# Designing a minibinder against MraZ

This site posed a problem of mixed chemistry: exposed nonpolar side chains lay among arginines, lysines and acidic residues. A binder had to shield the greasy surface from water while giving the neighbouring charges acceptable partners. The target was the transcriptional regulator MraZ from Rhodothermales, and the starting design was a helical minibinder of 81 residues. Every structure and every statement about binding here came from computational prediction, not measurement.

Target sequence: MAGFKGQAENTIDGKGRLPVPAKMRRELTPDAKSTFVATRGVEQCILLYPLDEWEVIEERIREKNQFVTANRGFVRTLLRWADELTLDAQGRIALPKPLLKFAGLEPGQKVSVLGIMDRLEVWNTETLDAHEDDQEESYESLAERVMGEDGI

Starting binder sequence: SEDDAGLTEEDRAELDAVEARLAELEADVDLITEADFDLFDRFAEIGVERGYAERNRRYRRLQRRLAPVSEAYLRRFLESP

The binder's second helix lay along the target's T69 to T77 stretch. Its third helix ran from the target's H131 and D134, past the loop holding V42 and E43, to the region around I57 and F74. Each candidate carried one substitution in the binder and was compared with the parent, meaning the best design up to that point.

## The binder's third helix and the loop before it

F77→L left predicted affinity about the same. The binder's F77, near the end of the third helix, had lain against the target's R60, I61, K64, N71, F74 and V75, with a backbone hydrogen bond to K64. Leucine reached only K64 and F74, so a smaller hydrophobe apparently sufficed despite the contacts it gave up. The parent kept its phenylalanine.

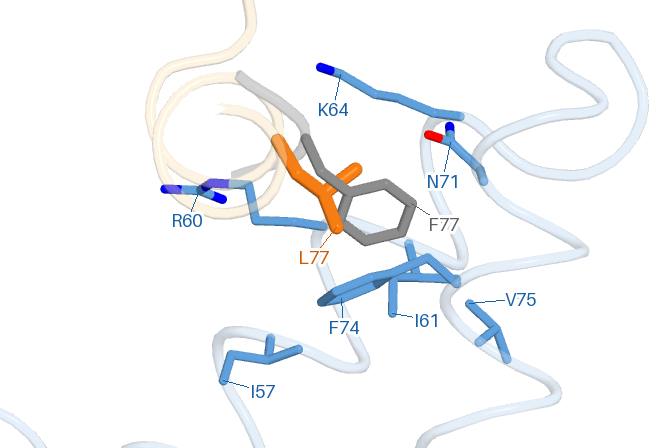
F77→L near the target's R60, I61, K64 and F74, with the old side chain gray, the new one orange and target residues blue. Throughout, dashed lines are the polar contacts of just the one model drawn; the text goes by what most predictions agree on, which may be fewer bonds.

A53→L underperformed in silico and was dropped. In the loop between the binder's second and third helices, both alanine and leucine touched the target's Q44. The larger residue found no new partner, and distant contacts disappeared, including the hydrogen bond from binder D41 to target T77. The added bulk may have nudged the binder out of position.

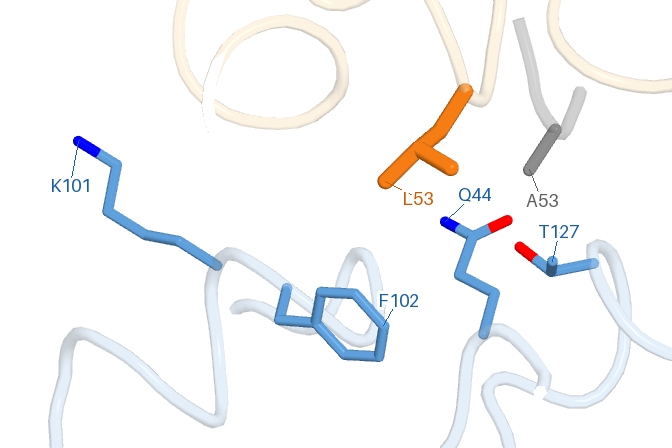
A53→L with the target's Q44, K101, F102 and T127.

Predicted affinity was lower with E71→L. The glutamate, on the binder's third helix, had formed a salt bridge with the target's R119, whereas leucine made no lasting contact with the target. A hydrocarbon side chain cannot balance an arginine's charge, which probably explained the loss. E71 stayed.

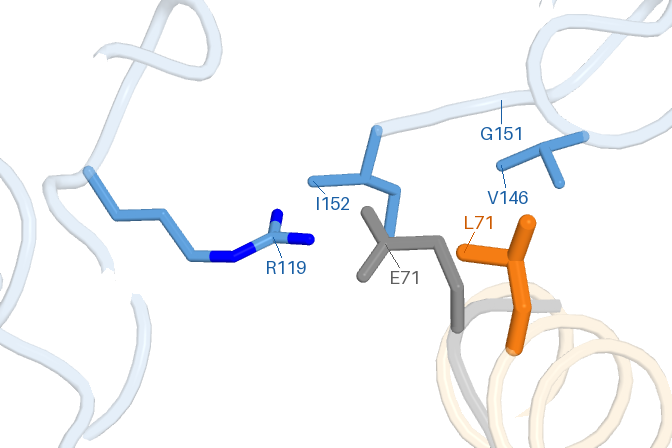
E71→L with the target's R119, V146 and I152.

L66→M ranked level with the parent and was not adopted. On the same helix, methionine rested against the target's V42 just as leucine had, consistent with a swap between flexible hydrophobes of similar size. Elsewhere, binder S80 gained a hydrogen bond to target K64, and binder E34 lost its close fit against target R72.

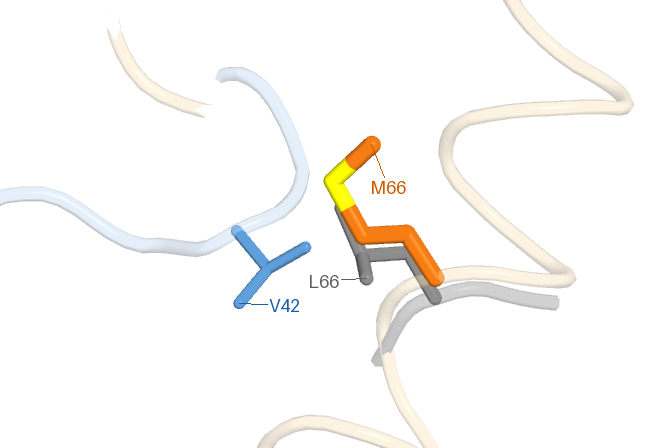
L66→M beside the target's V42.

Y73→F made no appreciable difference to predicted affinity. The binder's tyrosine had set its ring against the target's A70 and F74 while hydrogen bonding to the side chain and backbone of N71. Phenylalanine preserved the ring contacts without those bonds. A hydroxyl must give up water to bond with a protein, so its net contribution may have been small. Tyrosine remained.

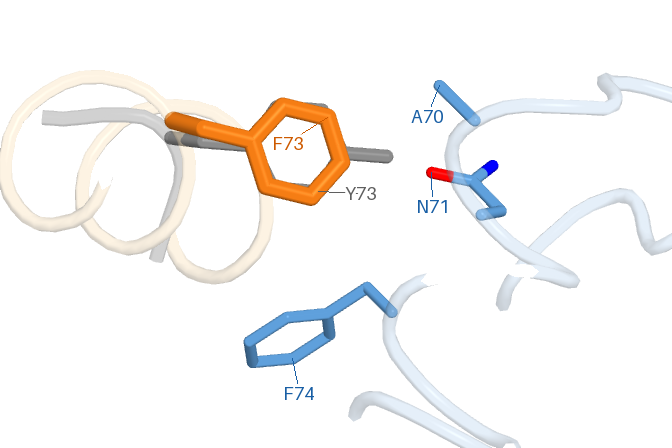
Y73→F with the target's A70, N71 and F74.

A67→M was expected to reduce affinity and was discarded. Both residues at this position on the binder's third helix touched the target's E43, and no other contact changed, so the contacts offered no clear explanation. Possibly a long nonpolar side chain was a poor neighbour for the carboxylate.

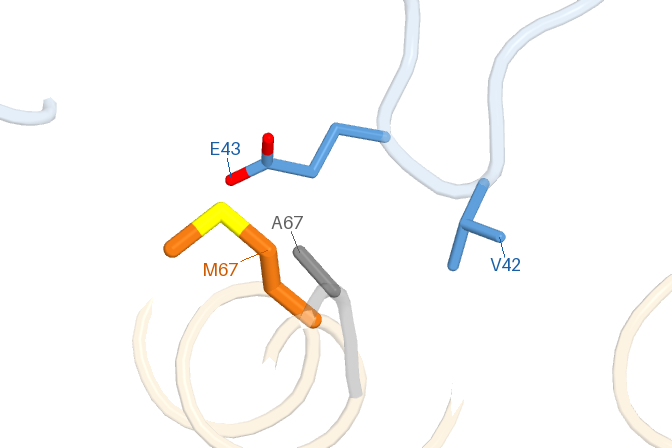
A67→M beside the target's V42 and E43.

L78→F ranked lower than the parent. At the end of the binder's third helix, phenylalanine kept leucine's contacts with the target's I57 and R60, including the backbone hydrogen bond to R60. Farther away, however, binder D41 lost its hydrogen bond to target T77, and binder E71 its salt bridge to target R119. The rigid ring may have been accommodated at the expense of the overall fit, and leucine was retained.

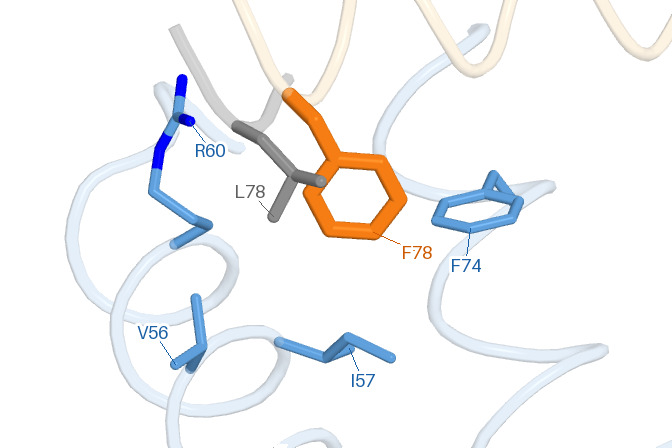
L78→F with the target's V56, I57, R60 and F74.

With Q63→R, the candidate underperformed in silico. The binder's glutamine had lain against the target's E43 and H131. Arginine stayed against E43 and hydrogen bonded to the backbone of V42, but it left H131, and the salt bridge between binder E71 and target R119 also vanished. A nearby acid was thus no guarantee that a positive charge would help, and the parent stood.

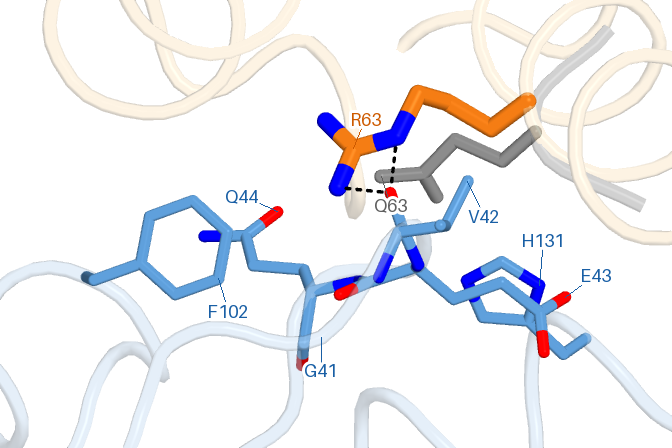
Q63→R with the target's V42, E43, Q44 and H131.

## The surface around the target's R40 and F74

D41→K ranked far lower and was rejected. The aspartate, on the binder's second helix, had made a salt bridge with the target's R40 and a hydrogen bond with T77. With lysine, the prediction could not place the binder reliably, so no new contacts could be read from it. Putting a positive charge opposite R40 plausibly turned attraction into repulsion.

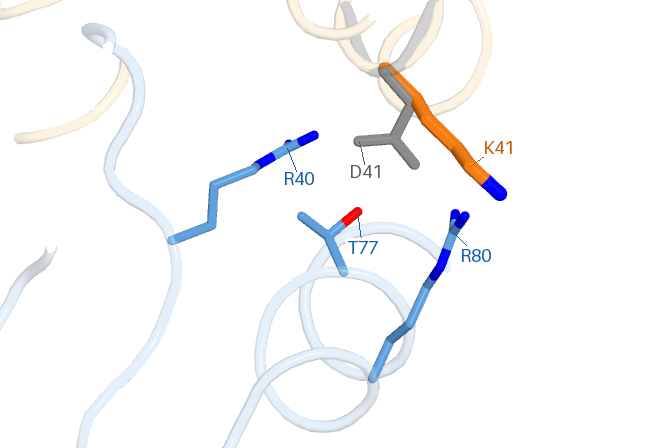
D41→K, laid onto the earlier design's pose, with the target's R40, T77 and R80.

L74→F outperformed the parent in silico. From the binder's third helix, leucine had touched only the target's own F74, while phenylalanine also reached the target's Y49 and I57. The broader ring probably filled nonpolar space that leucine had left open. Unlike the same exchange at binder position 78, this one found additional partners, and the candidate became the new parent.

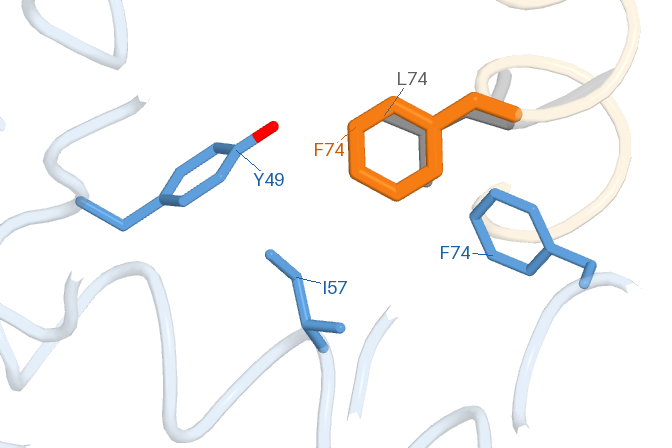
L74→F in the binder, with the target's Y49, I57 and F74.

S70→I was expected to enhance affinity, and it was carried forward alongside L74→F. One helical turn before the new phenylalanine, the binder's serine had only grazed the target's V42, whereas isoleucine sat firmly against it. Binder A67 now met V42 as well, and binder R64 met the target's Q135. Replacing a small polar group with a branched hydrophobe likely shielded the valine from water more completely.

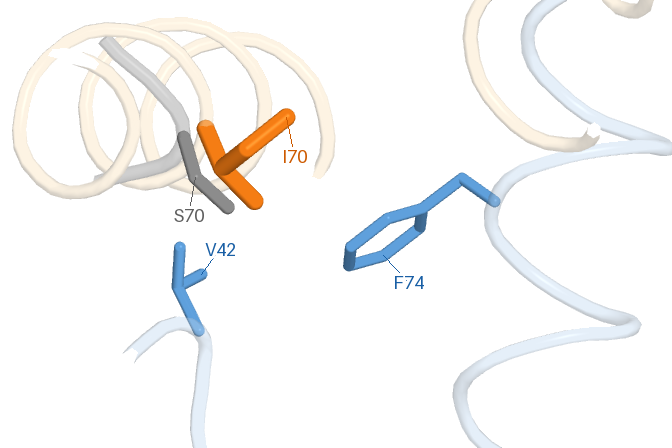
S70→I with the target's V42 and F74.

Y73→F, repeated on this parent, again left the ranking essentially unchanged. The binder's tyrosine had by now also been hydrogen bonding to the backbone of the target's A70, in addition to N71. Phenylalanine lost these bonds but still covered the target's A70 and F74. The matching results in two backgrounds suggested that the hydroxyl was dispensable, although the parent kept it.

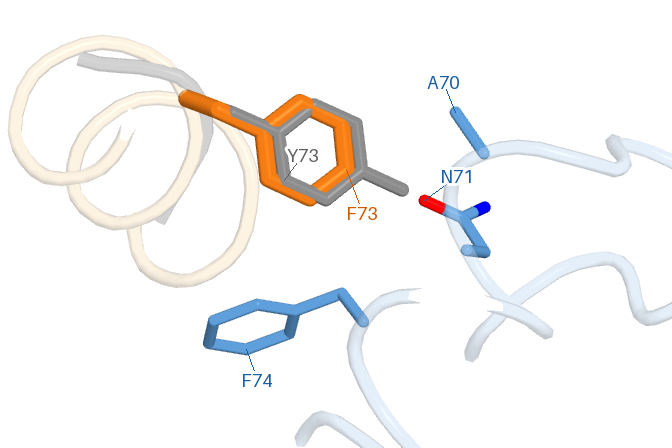
Y73→F with the target's A70, N71 and F74.

For S80→D, predicted affinity held steady. Serine, in the binder's C-terminal tail, had made a backbone hydrogen bond to the target's K64. Aspartate only brushed that lysine and formed no salt bridge. Opposite charges on an exposed, probably mobile tail may gain little from being near each other, and the substitution was set aside.

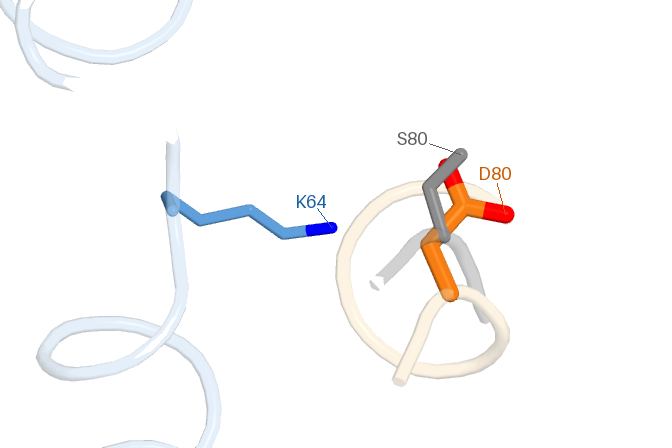
S80→D beside the target's K64.

F37→S performed on a par with the parent in silico and was not kept. From the binder's second helix, phenylalanine had covered the target's A70, G73 and F74. Serine still touched G73 and F74 and hydrogen bonded to the G73 backbone, while binder I32 and F40 came into contact with target F74. These gains may have offset the missing ring and the lost salt bridges, among them binder D38 to target R76.

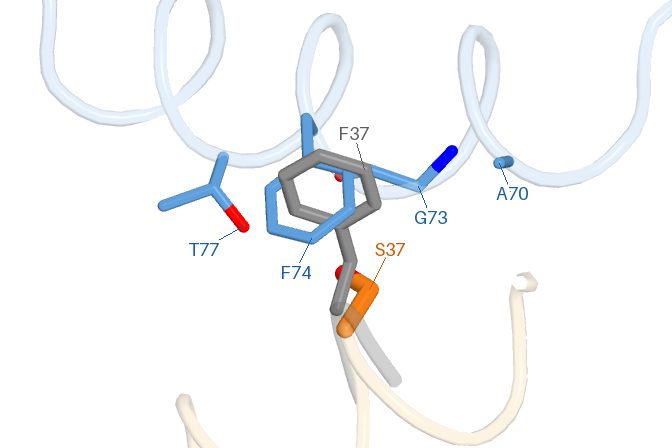
F37→S with the target's A70, G73, F74 and T77.

## The target's E126 to E137 stretch

Predicted affinity was higher with E54→R, which joined the parent. The glutamate, in the loop before the binder's third helix, had sat close to the target's E126, placing like charges together. Arginine made only glancing contact with the target's E126 and A130, and a salt bridge from binder E45 to target R80 was lost. Since no new salt bridge appeared, the benefit probably came from relieved repulsion or longer-range attraction.

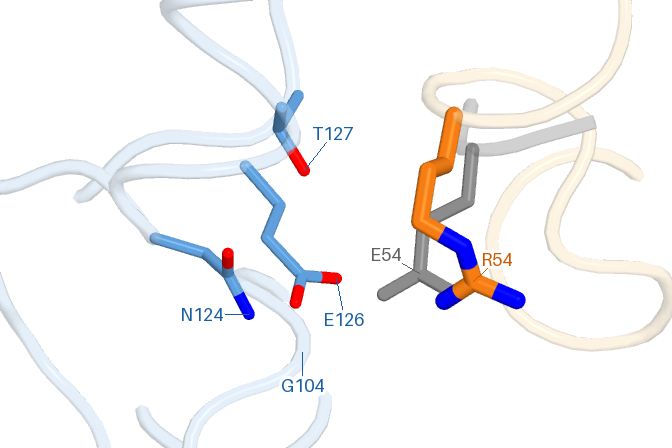
E54→R with the target's N124, E126 and T127.

R57→E ranked about the same as the parent. Early in the binder's third helix, arginine had formed salt bridges with the target's D134 and E137. Glutamate gave these up and put its own negative charge against D134, but binder R64 formed a new salt bridge with that aspartate. This compensation may explain why the reversal was tolerated. The parent retained R57.

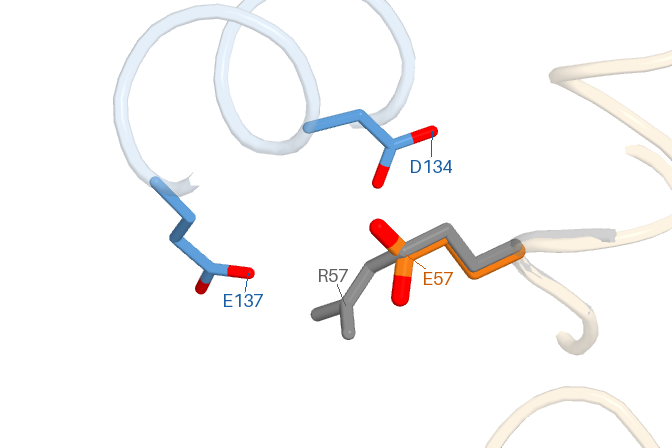
R57→E with the target's D134 and E137.

## Beside the target's V42 loop

Q63→R, introduced into the current parent, was expected to reduce affinity. The binder's glutamine had been touching the target's E43 and hydrogen bonding to H131. Arginine lost both interactions and bonded to the backbone of target V42 instead, while binder E45 displaced D41 as the partner of target R40. In both backgrounds, then, arginine abandoned H131 and disturbed a salt bridge elsewhere, suggesting that it was too long for this spot. Glutamine stayed.

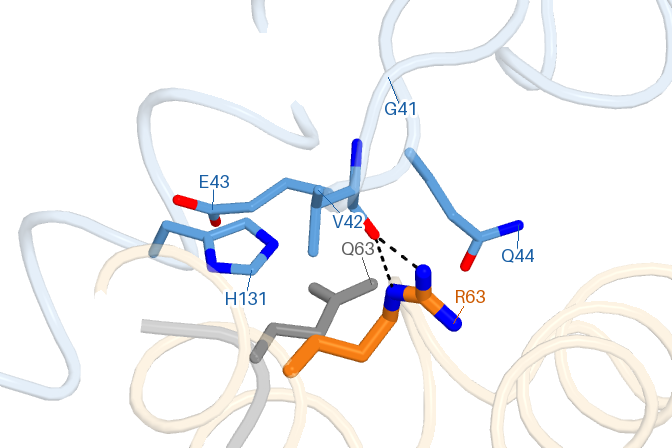
Q63→R with the target's V42, E43 and H131.

L66→F underperformed in silico, leaving the parent in place. The binder's leucine had fitted against the target's V42, but phenylalanine scarcely reached it, and the hydrogen bond from binder D41 to target T77 was lost. Given that methionine had been tolerated earlier, this position seemed to suit an aliphatic chain better than a flat, rigid ring.

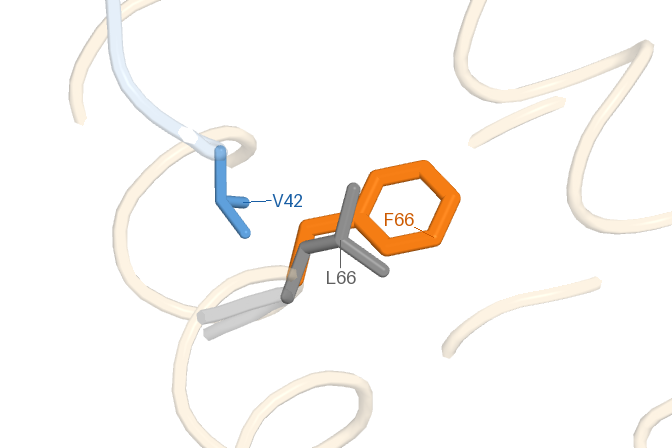
L66→F beside the target's V42.

## The complete interface

The best design overall combined L74→F, S70→I and E54→R. It ranked far higher than the starting design, and its interface was predicted with confidence.

Final binder sequence: SEDDAGLTEEDRAELDAVEARLAELEADVDLITEADFDLFDRFAEIGVERGYARRNRRYRRLQRRLAPVIEAYFRRFLESP

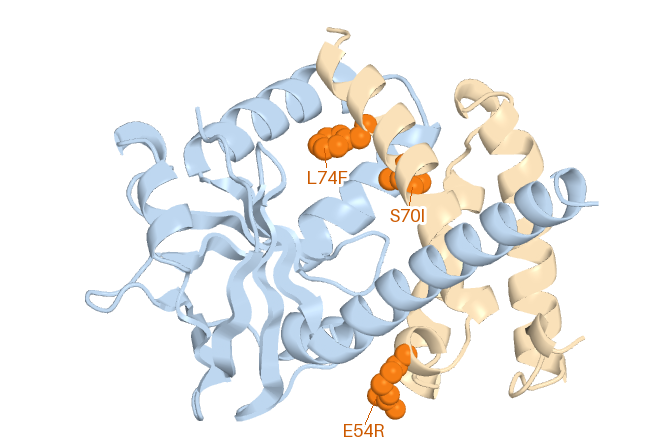
The whole final complex, with the target pale blue, the binder pale orange and the side chains that differ from the start as orange spheres.

The predictions favored well-fitted hydrophobes along the binder's third helix: phenylalanine at 74 against the target's I57 and F74, isoleucine at 70 and leucine or methionine at 66 against target V42, and leucine at 78 against target I57 and R60. Other nonpolar contacts were more forgiving. Binder position 73 accepted tyrosine or phenylalanine, 77 accepted phenylalanine or leucine, and 37 tolerated even serine.

Among polar positions, the predictions favored an acid at binder 41 facing target R40, an acid at 71 facing target R119, glutamine at 63 beside target H131, and arginine over glutamate at 54 near target E126. Binder E34 and D38 paired with the target's R72 and R76, and binder R60 with target D134, although these positions were never substituted. The charge at binder 57 appeared negotiable.

The changes disfavored in the predictions were, above all, lysine at binder 41, followed by leucine at 71, arginine at 63, phenylalanine at 66 or 78, and bulky hydrophobes in place of the alanines at 53 and 67. Extra size was expected to help at hydrophobic positions only where it reached more of the target's nonpolar surface.